# An antibody Fv against a Chelonobacter oris aspartate/glutamate racemase family protein

Target sequence: MKTIGVIGGMSPESTALYYSKINRGVNLYLGKNHSADLLLHSVDFETIVELQKNGEWVQAGQLLAQSAVMLEKMGADGLLLAA

Starting Fv, with each chain numbered sequentially: VH: QVQLQESGPGLVKPSETLSLTCTVSGGSISISFLHWGWIRQPPGKGLEWIGSIDHDGSTKYNPSLKSRVTISVDTSKNQFSLKMNSMTAADTAVYYCARELTSINLETGEIIILLAEYWGQGTLVTVSS VL: QSALTQPPSVSGAPGQRVAISCTGSSANVGGRKGVHWYQQLPRTAPKLLIYGNKHRPSGVPDRFSGSQSGTSASLVITGLQPEDEADYFCQSRDPSLGALVFGTGTKVTVL

Folding the sequences together gives this model.
Amino acid sequence: MKTIGVIGGMSPESTALYYSKINRGVNLYLGKNHSADLLLHSVDFETIVELQKNGEWVQAGQLLAQSAVMLEKMGADGLLLAA
Amino acid sequence: QVQLQESGPGLVKPSETLSLTCTVSGGSISISFLHWGWIRQPPGKGLEWIGSIDHDGSTKYNPSLKSRVTISVDTSKNQFSLKMNSMTAADTAVYYCARELTSINLETGEIIILLAEYWGQGTLVTVSS
Amino acid sequence: QSALTQPPSVSGAPGQRVAISCTGSSANVGGRKGVHWYQQLPRTAPKLLIYGNKHRPSGVPDRFSGSQSGTSASLVITGLQPEDEADYFCQSRDPSLGALVFGTGTKVTVL
Repeated sequence: MKTIGVIGGMSPESTALYYSKINRGVNLYLGKNHSADLLLHSVDFETIVELQKNGEWVQAGQLLAQSAVMLEKMGADGLLLAA
Repeated sequence: QVQLQESGPGLVKPSETLSLTCTVSGGSISISFLHWGWIRQPPGKGLEWIGSIDHDGSTKYNPSLKSRVTISVDTSKNQFSLKMNSMTAADTAVYYCARELTSINLETGEIIILLAEYWGQGTLVTVSS
Repeated sequence: QSALTQPPSVSGAPGQRVAISCTGSSANVGGRKGVHWYQQLPRTAPKLLIYGNKHRPSGVPDRFSGSQSGTSASLVITGLQPEDEADYFCQSRDPSLGALVFGTGTKVTVL
């Protein structure tokens, strides 16, 4: 099983739902006590909210891109955006 | 760090199909939040966005070209490709591949393509018999 | 389909100031997703020069600056240098495309 990278925190509540659904899906597929091999970068939600509120869309996108690069370097084989 | 390189024929006959490939190095196409795009420039002219694709194969196309354009991705080769049917002399241009920076609209969940962050060197495609 | 409008050319002597306008609509330039600028040196690919109206990527000299107001944006080059001779393109998001719309381009000539 490959390592799943997740960019989350937008919102924390929705990310918790994604986490549960990912692990449930892996367990249904593989059985027993299998769960996802998962790396999560949960960004600070207010940081993204304030950037968008202030029209700094590129800066918000850059923070998410930085998160994706970090997860790749840590060994993620695929990426999900939990928003 | 991320580098993009276009490959494909420099000459295409009228009415035939252009096929170009962009090879990505210094980063993985499969783990990118980002989009991957094709942009062209007729000699001495401006820039025209053709279309974009994400790692899952979801596409967006310029409406003026949509009927004859297909963009595809091959994550196993870290490549994405452009096919453009029914080429004419008006399609003679330098073709660039690019990595596109995106963001997400928190209210709608929409992925928003913002700018072309990194560009390939470009490849000239001439349409001539 | 409609490109953003730029003057075809501007010129200045070394050390002078030049400004390039970029005019669009309330939906694109005025739509608050930012106006970006690219420099295209002769026979090379475009390179991102300014993003989000006014921000410079690392490595871009501070003699390049940008601004946006209403449906118009501006790129200013101060202390003009011979190596600044290039084509400059503005770009915004077009909501009808859901993607990029480019300006018509401006050739900067250094006299």

All structures and binding outcomes here are computed predictions, and none comes from an assay.

## CDR-H3 and the VL framework

The first design, VH N105->E/L115->F, is computed to be strongly unfavorable. In the starting Fv, these CDR-H3 residues rest against target W57 and V58, respectively. Both replacements are larger and may crowd that surface, but the variant has no reliable pose to check.

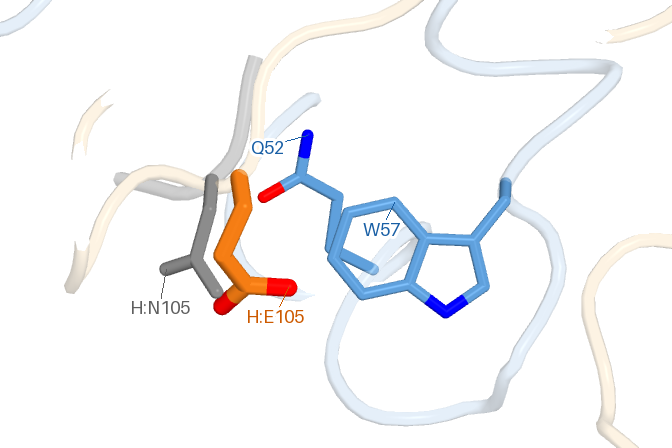
VH N105->E near target Q52 and W57, with the old side chain gray, the new one orange and target residues blue. Dashes in these pictures mark polar contacts in a single prediction; some don't hold up in repeat predictions, and the text doesn't count them.

With VH L106->M/VL H36->V, computed binding goes down. VH L106 nestles among target M10, F45, I48, V49 and Q52, while VL H36 only grazes target V58. Flexible methionine may fill the largely hydrophobic pocket less well, though the pose is uncertain and either mutation could be responsible.

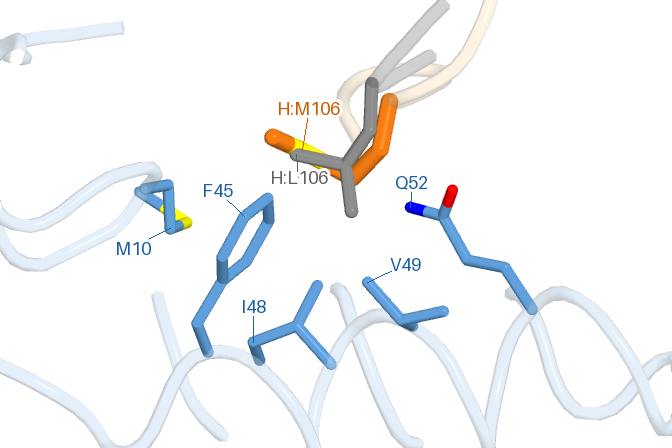
VH L106->M with target M10, F45, I48, V49 and Q52.

VL Y51->H, a framework mutation, is computed to be unfavorable. Tyrosine reaches target V58 and Q62, whereas histidine reaches only V58. VL H55 gains a hydrogen bond to target Q59, but VH L106 loses its backbone hydrogen bond to target Q52, possibly the costlier change.

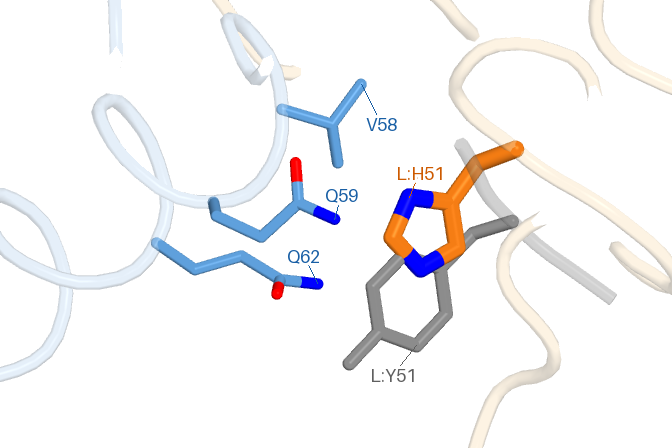
VL Y51->H with target V58, Q59 and Q62.

VH N105->D sends computed binding up and becomes the running best. Aspartate lies against target W57 just as asparagine does, so the contacts do not explain the gain. The mutation adds negative charge with almost no change in shape.

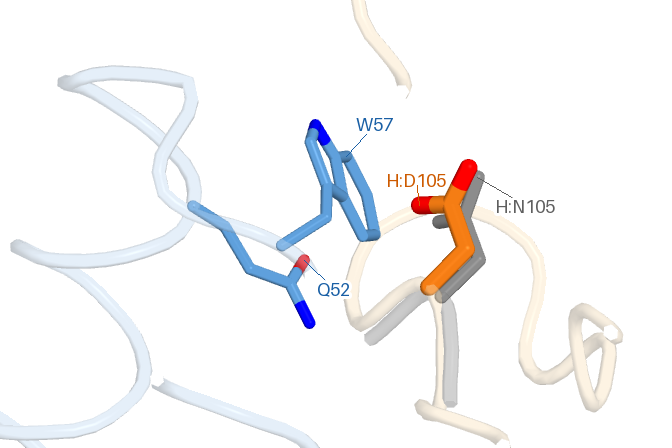
VH N105->D beside target Q52 and W57.

For VH S103->R, computed binding goes down sharply. This CDR-H3 serine skims target Q52, W57, A60 and G61. No dependable pose emerges, but a long, positively charged side chain may be hard to accommodate so close to the target's helices.

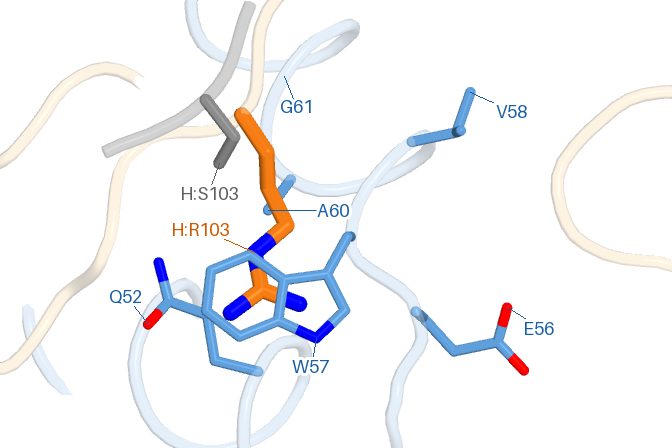
VH S103->R laid onto the earlier pose, with target Q52, W57, A60 and G61.

## CDR-H1, CDR-H3 and CDR-L1

VH I31->Y/L114->G is computed to be very unfavorable. In the running best, VH I31 of CDR-H1 meets target A68 and L79, and VH L114 of CDR-H3 covers target W57 and V58. Glycine gives up that hydrophobic cover and tyrosine adds bulk, but with no trustworthy pose their effects remain conjecture.

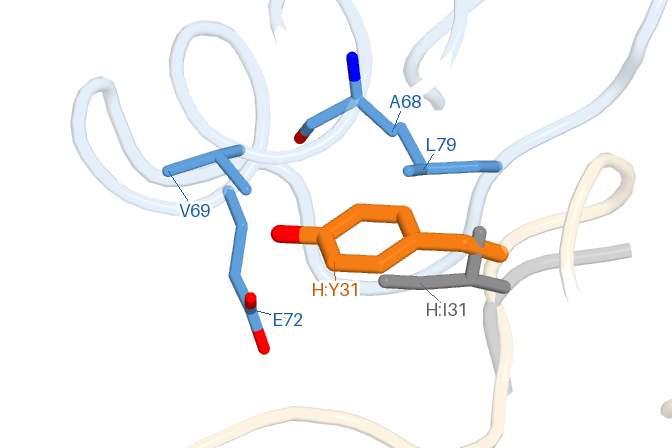
VH I31->Y laid onto the earlier pose, with target A68, V69, E72 and L79.

Computed binding goes down with VH D105->L/VL R32->L. VH L105 still touches target W57. In CDR-L1, VL R32 hydrogen-bonds to the backbone of target Q52 and, through its own backbone, to W57; leucine merely brushes target G55 and W57. The hydrogen bond to target Q52 from VH L106 also goes, and a new one from VH S103 apparently cannot compensate.

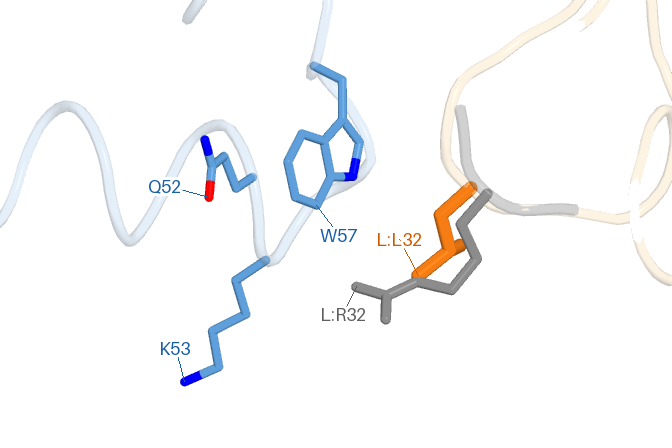
VL R32->L with target Q52, K53 and W57.

The pair VH S103->Y/L106->Y is computed to be unfavorable. VH Y103 hydrogen-bonds to target Q52 and spreads across W57, A60, G61 and L64, so a large residue can fit here. However, VH Y106 misses target M10, both VH 104 and 106 lose their backbone hydrogen bonds to Q52, and VH D105 leaves W57. The added contacts seem to come at the cost of the loop's seating.

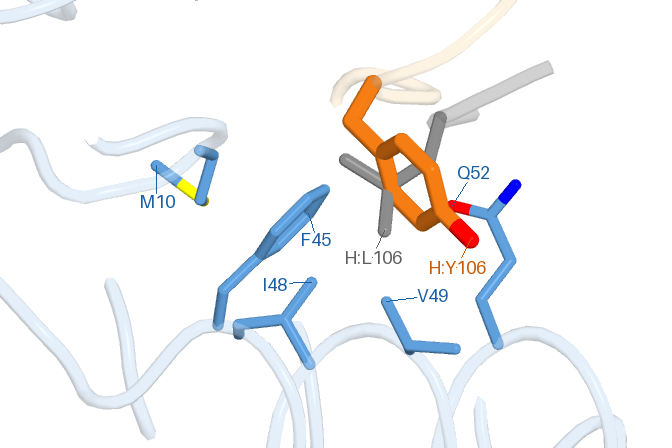
VH L106->Y with target M10, F45, I48, V49 and Q52.

VL K33->Y/Y51->T is computed to be favorable, and both mutations join the running best. VL Y33 replaces lysine against target W57, which VL R32 now also leans on. VL T51 keeps target V58 and drops Q62, as histidine did, so the Q62 contact looks dispensable. An aromatic neighbor may suit tryptophan, although neither mutation is tested alone.

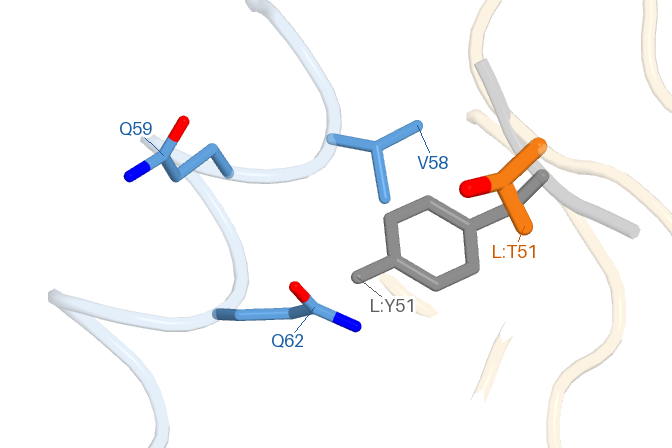
VL Y51->T with target V58, Q59 and Q62.

## The VH loops at the target's helices and strands

With VH L34->F/I104->F, computed binding goes up, and the running best takes both. In CDR-H1, VH F34 settles against target A65, which leucine scarcely reaches. VH F104 preserves the backbone hydrogen bond to target Q52 and the contacts with L81 and A83, while VH I31 gains target E72. The larger rings plausibly fill spare hydrophobic space.

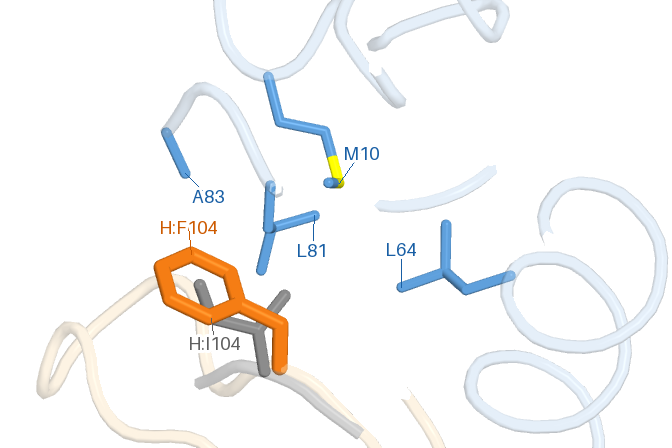
VH I104->F with target M10, L64, L81 and A83.

VH I112->L/L114->F makes computed binding go down. Neither residue at VH 112 touches the target consistently here. VH F114 retains target W57 but loses V58, suggesting that a flat ring spans the two less well than a branched aliphatic chain.

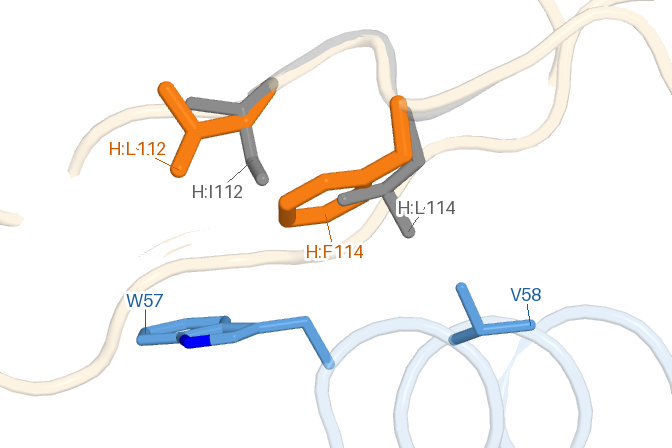
VH L114->F and I112->L near target W57 and V58.

VH F33->Y/F34->V is computed to be strongly unfavorable. VH Y33 shifts from target L64 and L81 to A65, A68 and L79, perhaps because its hydroxyl is poorly suited to burial. VH V34 no longer holds target A65. The disturbance spreads, with VH I31 losing target E72 and VH L106 losing M10.

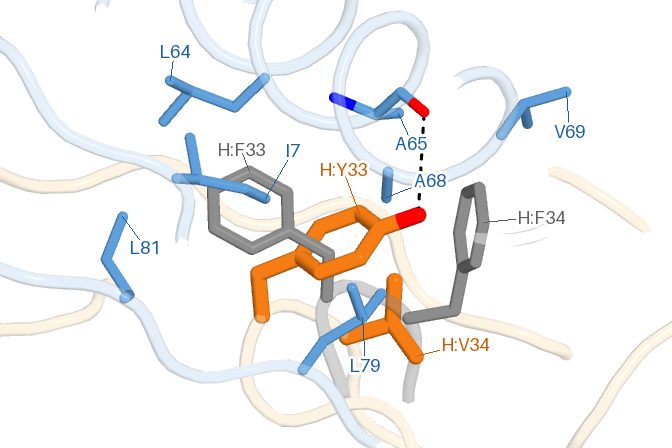
VH F33->Y and F34->V with target L64, A65, A68, L79 and L81.

Computed binding goes down steeply for VH F33->K/L106->H. VH K33 hydrogen-bonds to the backbone of target G61 and touches L64 and A65, but abandons L81. VH H106 keeps its backbone bond to target Q52 while losing M10 and I48. Although VH F104 picks up M10, polar side chains probably serve both hydrophobic sites poorly.

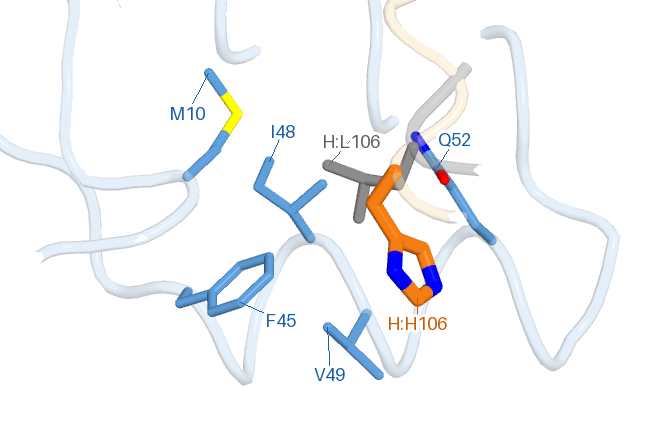
VH L106->H with target M10, F45, I48, V49 and Q52.

## The loops surrounding target W57 and V58

VH L115->G/VL R32->Y is computed to be unfavorable. Glycine gives up the contact with target V58, and VL Y32 keeps only the backbone hydrogen bond to target W57. VH S103 gains hydrogen bonds to the target backbone at W57 and G61, while VH L101 loses target Q62. Glycine may loosen CDR-H3, though the mutations cannot be separated.

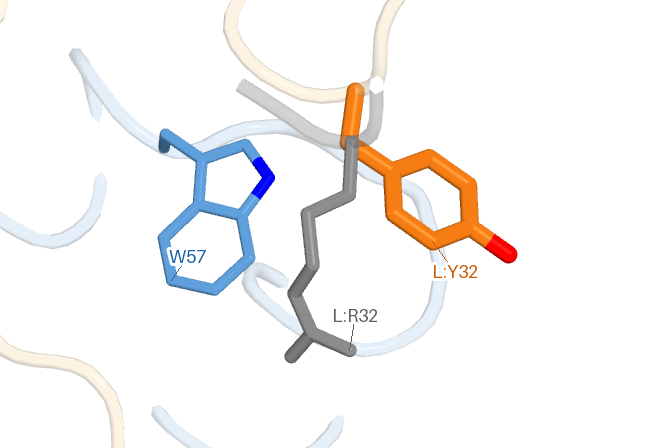
VL R32->Y beside target W57.

For VH T102->V/VL R32->G, computed binding goes up, and both are carried forward. Like threonine, VH V102 sits only loosely near target G61. VL G32 retains the backbone hydrogen bond to target W57, suggesting that the arginine side chain is expendable. Tyrosine keeps that bond too, so local contacts do not explain the gain. Farther away, VH I31 adds target D77 and G78.

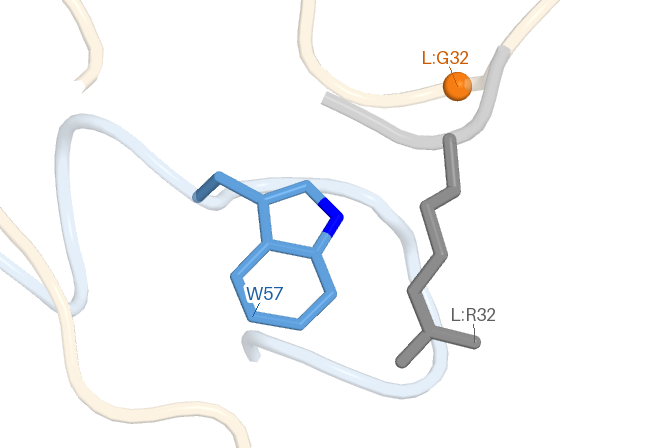
VL R32->G beside target W57.

VH L114->I/VL R93->Y is computed to be favorable and enters the running best. VH I114 still spans target W57 and V58, and VL 93 in CDR-L3 has no lasting target contact either way. The benefit may be indirect: VH H55 in CDR-H2 now touches target L79 and hydrogen-bonds to its backbone, and VH L101 gains target G61. Meanwhile, VH L115 and VL T51 let go of target V58.

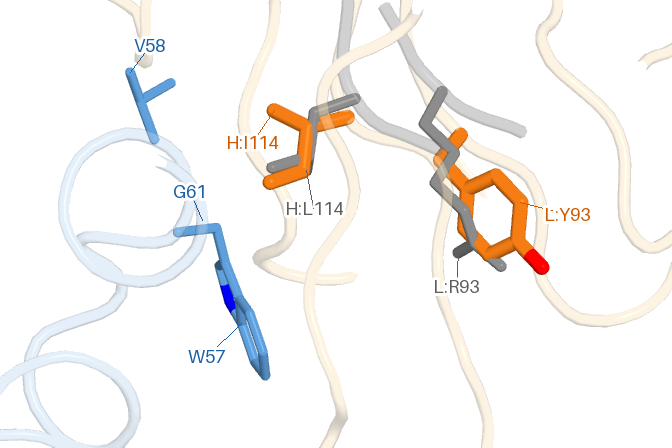
VH L114->I and VL R93->Y, with target W57, V58 and G61.

## What the target wants from a binder

The best design overall carries VH L34->F/T102->V/I104->F/N105->D/L114->I and VL R32->G/K33->Y/Y51->T/R93->Y. It has a confidently modelled interface, and its computed binding is far above that of the starting Fv.

Final sequence: VH: QVQLQESGPGLVKPSETLSLTCTVSGGSISISFFHWGWIRQPPGKGLEWIGSIDHDGSTKYNPSLKSRVTISVDTSKNQFSLKMNSMTAADTAVYYCARELVSFDLETGEIIIILAEYWGQGTLVTVSS VL: QSALTQPPSVSGAPGQRVAISCTGSSANVGGGYGVHWYQQLPRTAPKLLITGNKHRPSGVPDRFSGSQSGTSASLVITGLQPEDEADYFCQSYDPSLGALVFGTGTKVTVL

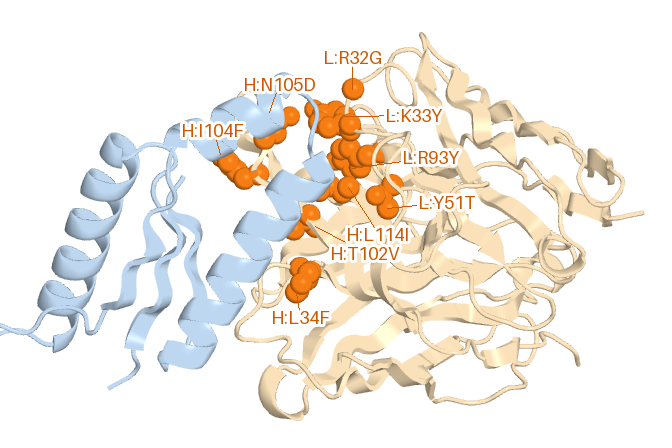
The final complex, with the target pale blue, the binder pale orange and side chains that differ from the start as orange spheres.

The predictions favor a mostly hydrophobic interface secured by backbone hydrogen bonds. Leucine at VH 106 fills the pocket of target M10, F45, I48 and V49, while the backbones of VH 104 and 106 hold target Q52. Phenylalanines at VH 33, 34 and 104 cover target L64, A65, L81 and A83. VH I31 and H55 extend the interface to target E72 and the stretch from A76 to L79.

Around target W57 and V58, the favored set is branched aliphatic residues at VH 101 and 114, aspartate at VH 105, tyrosine at VL 33 and glycine at VL 32, whose backbone supplies a hydrogen bond.

The predictions argue against arginine at VH 103 and histidine at VL 51, each tested alone. Paired mutations give less certain warnings against polar groups at VH 33, methionine, tyrosine or histidine at VH 106, and glycine at VH 114 or 115. Extra contacts elsewhere do not appear to repay unseating CDR-H3 from target Q52 and its neighboring pocket.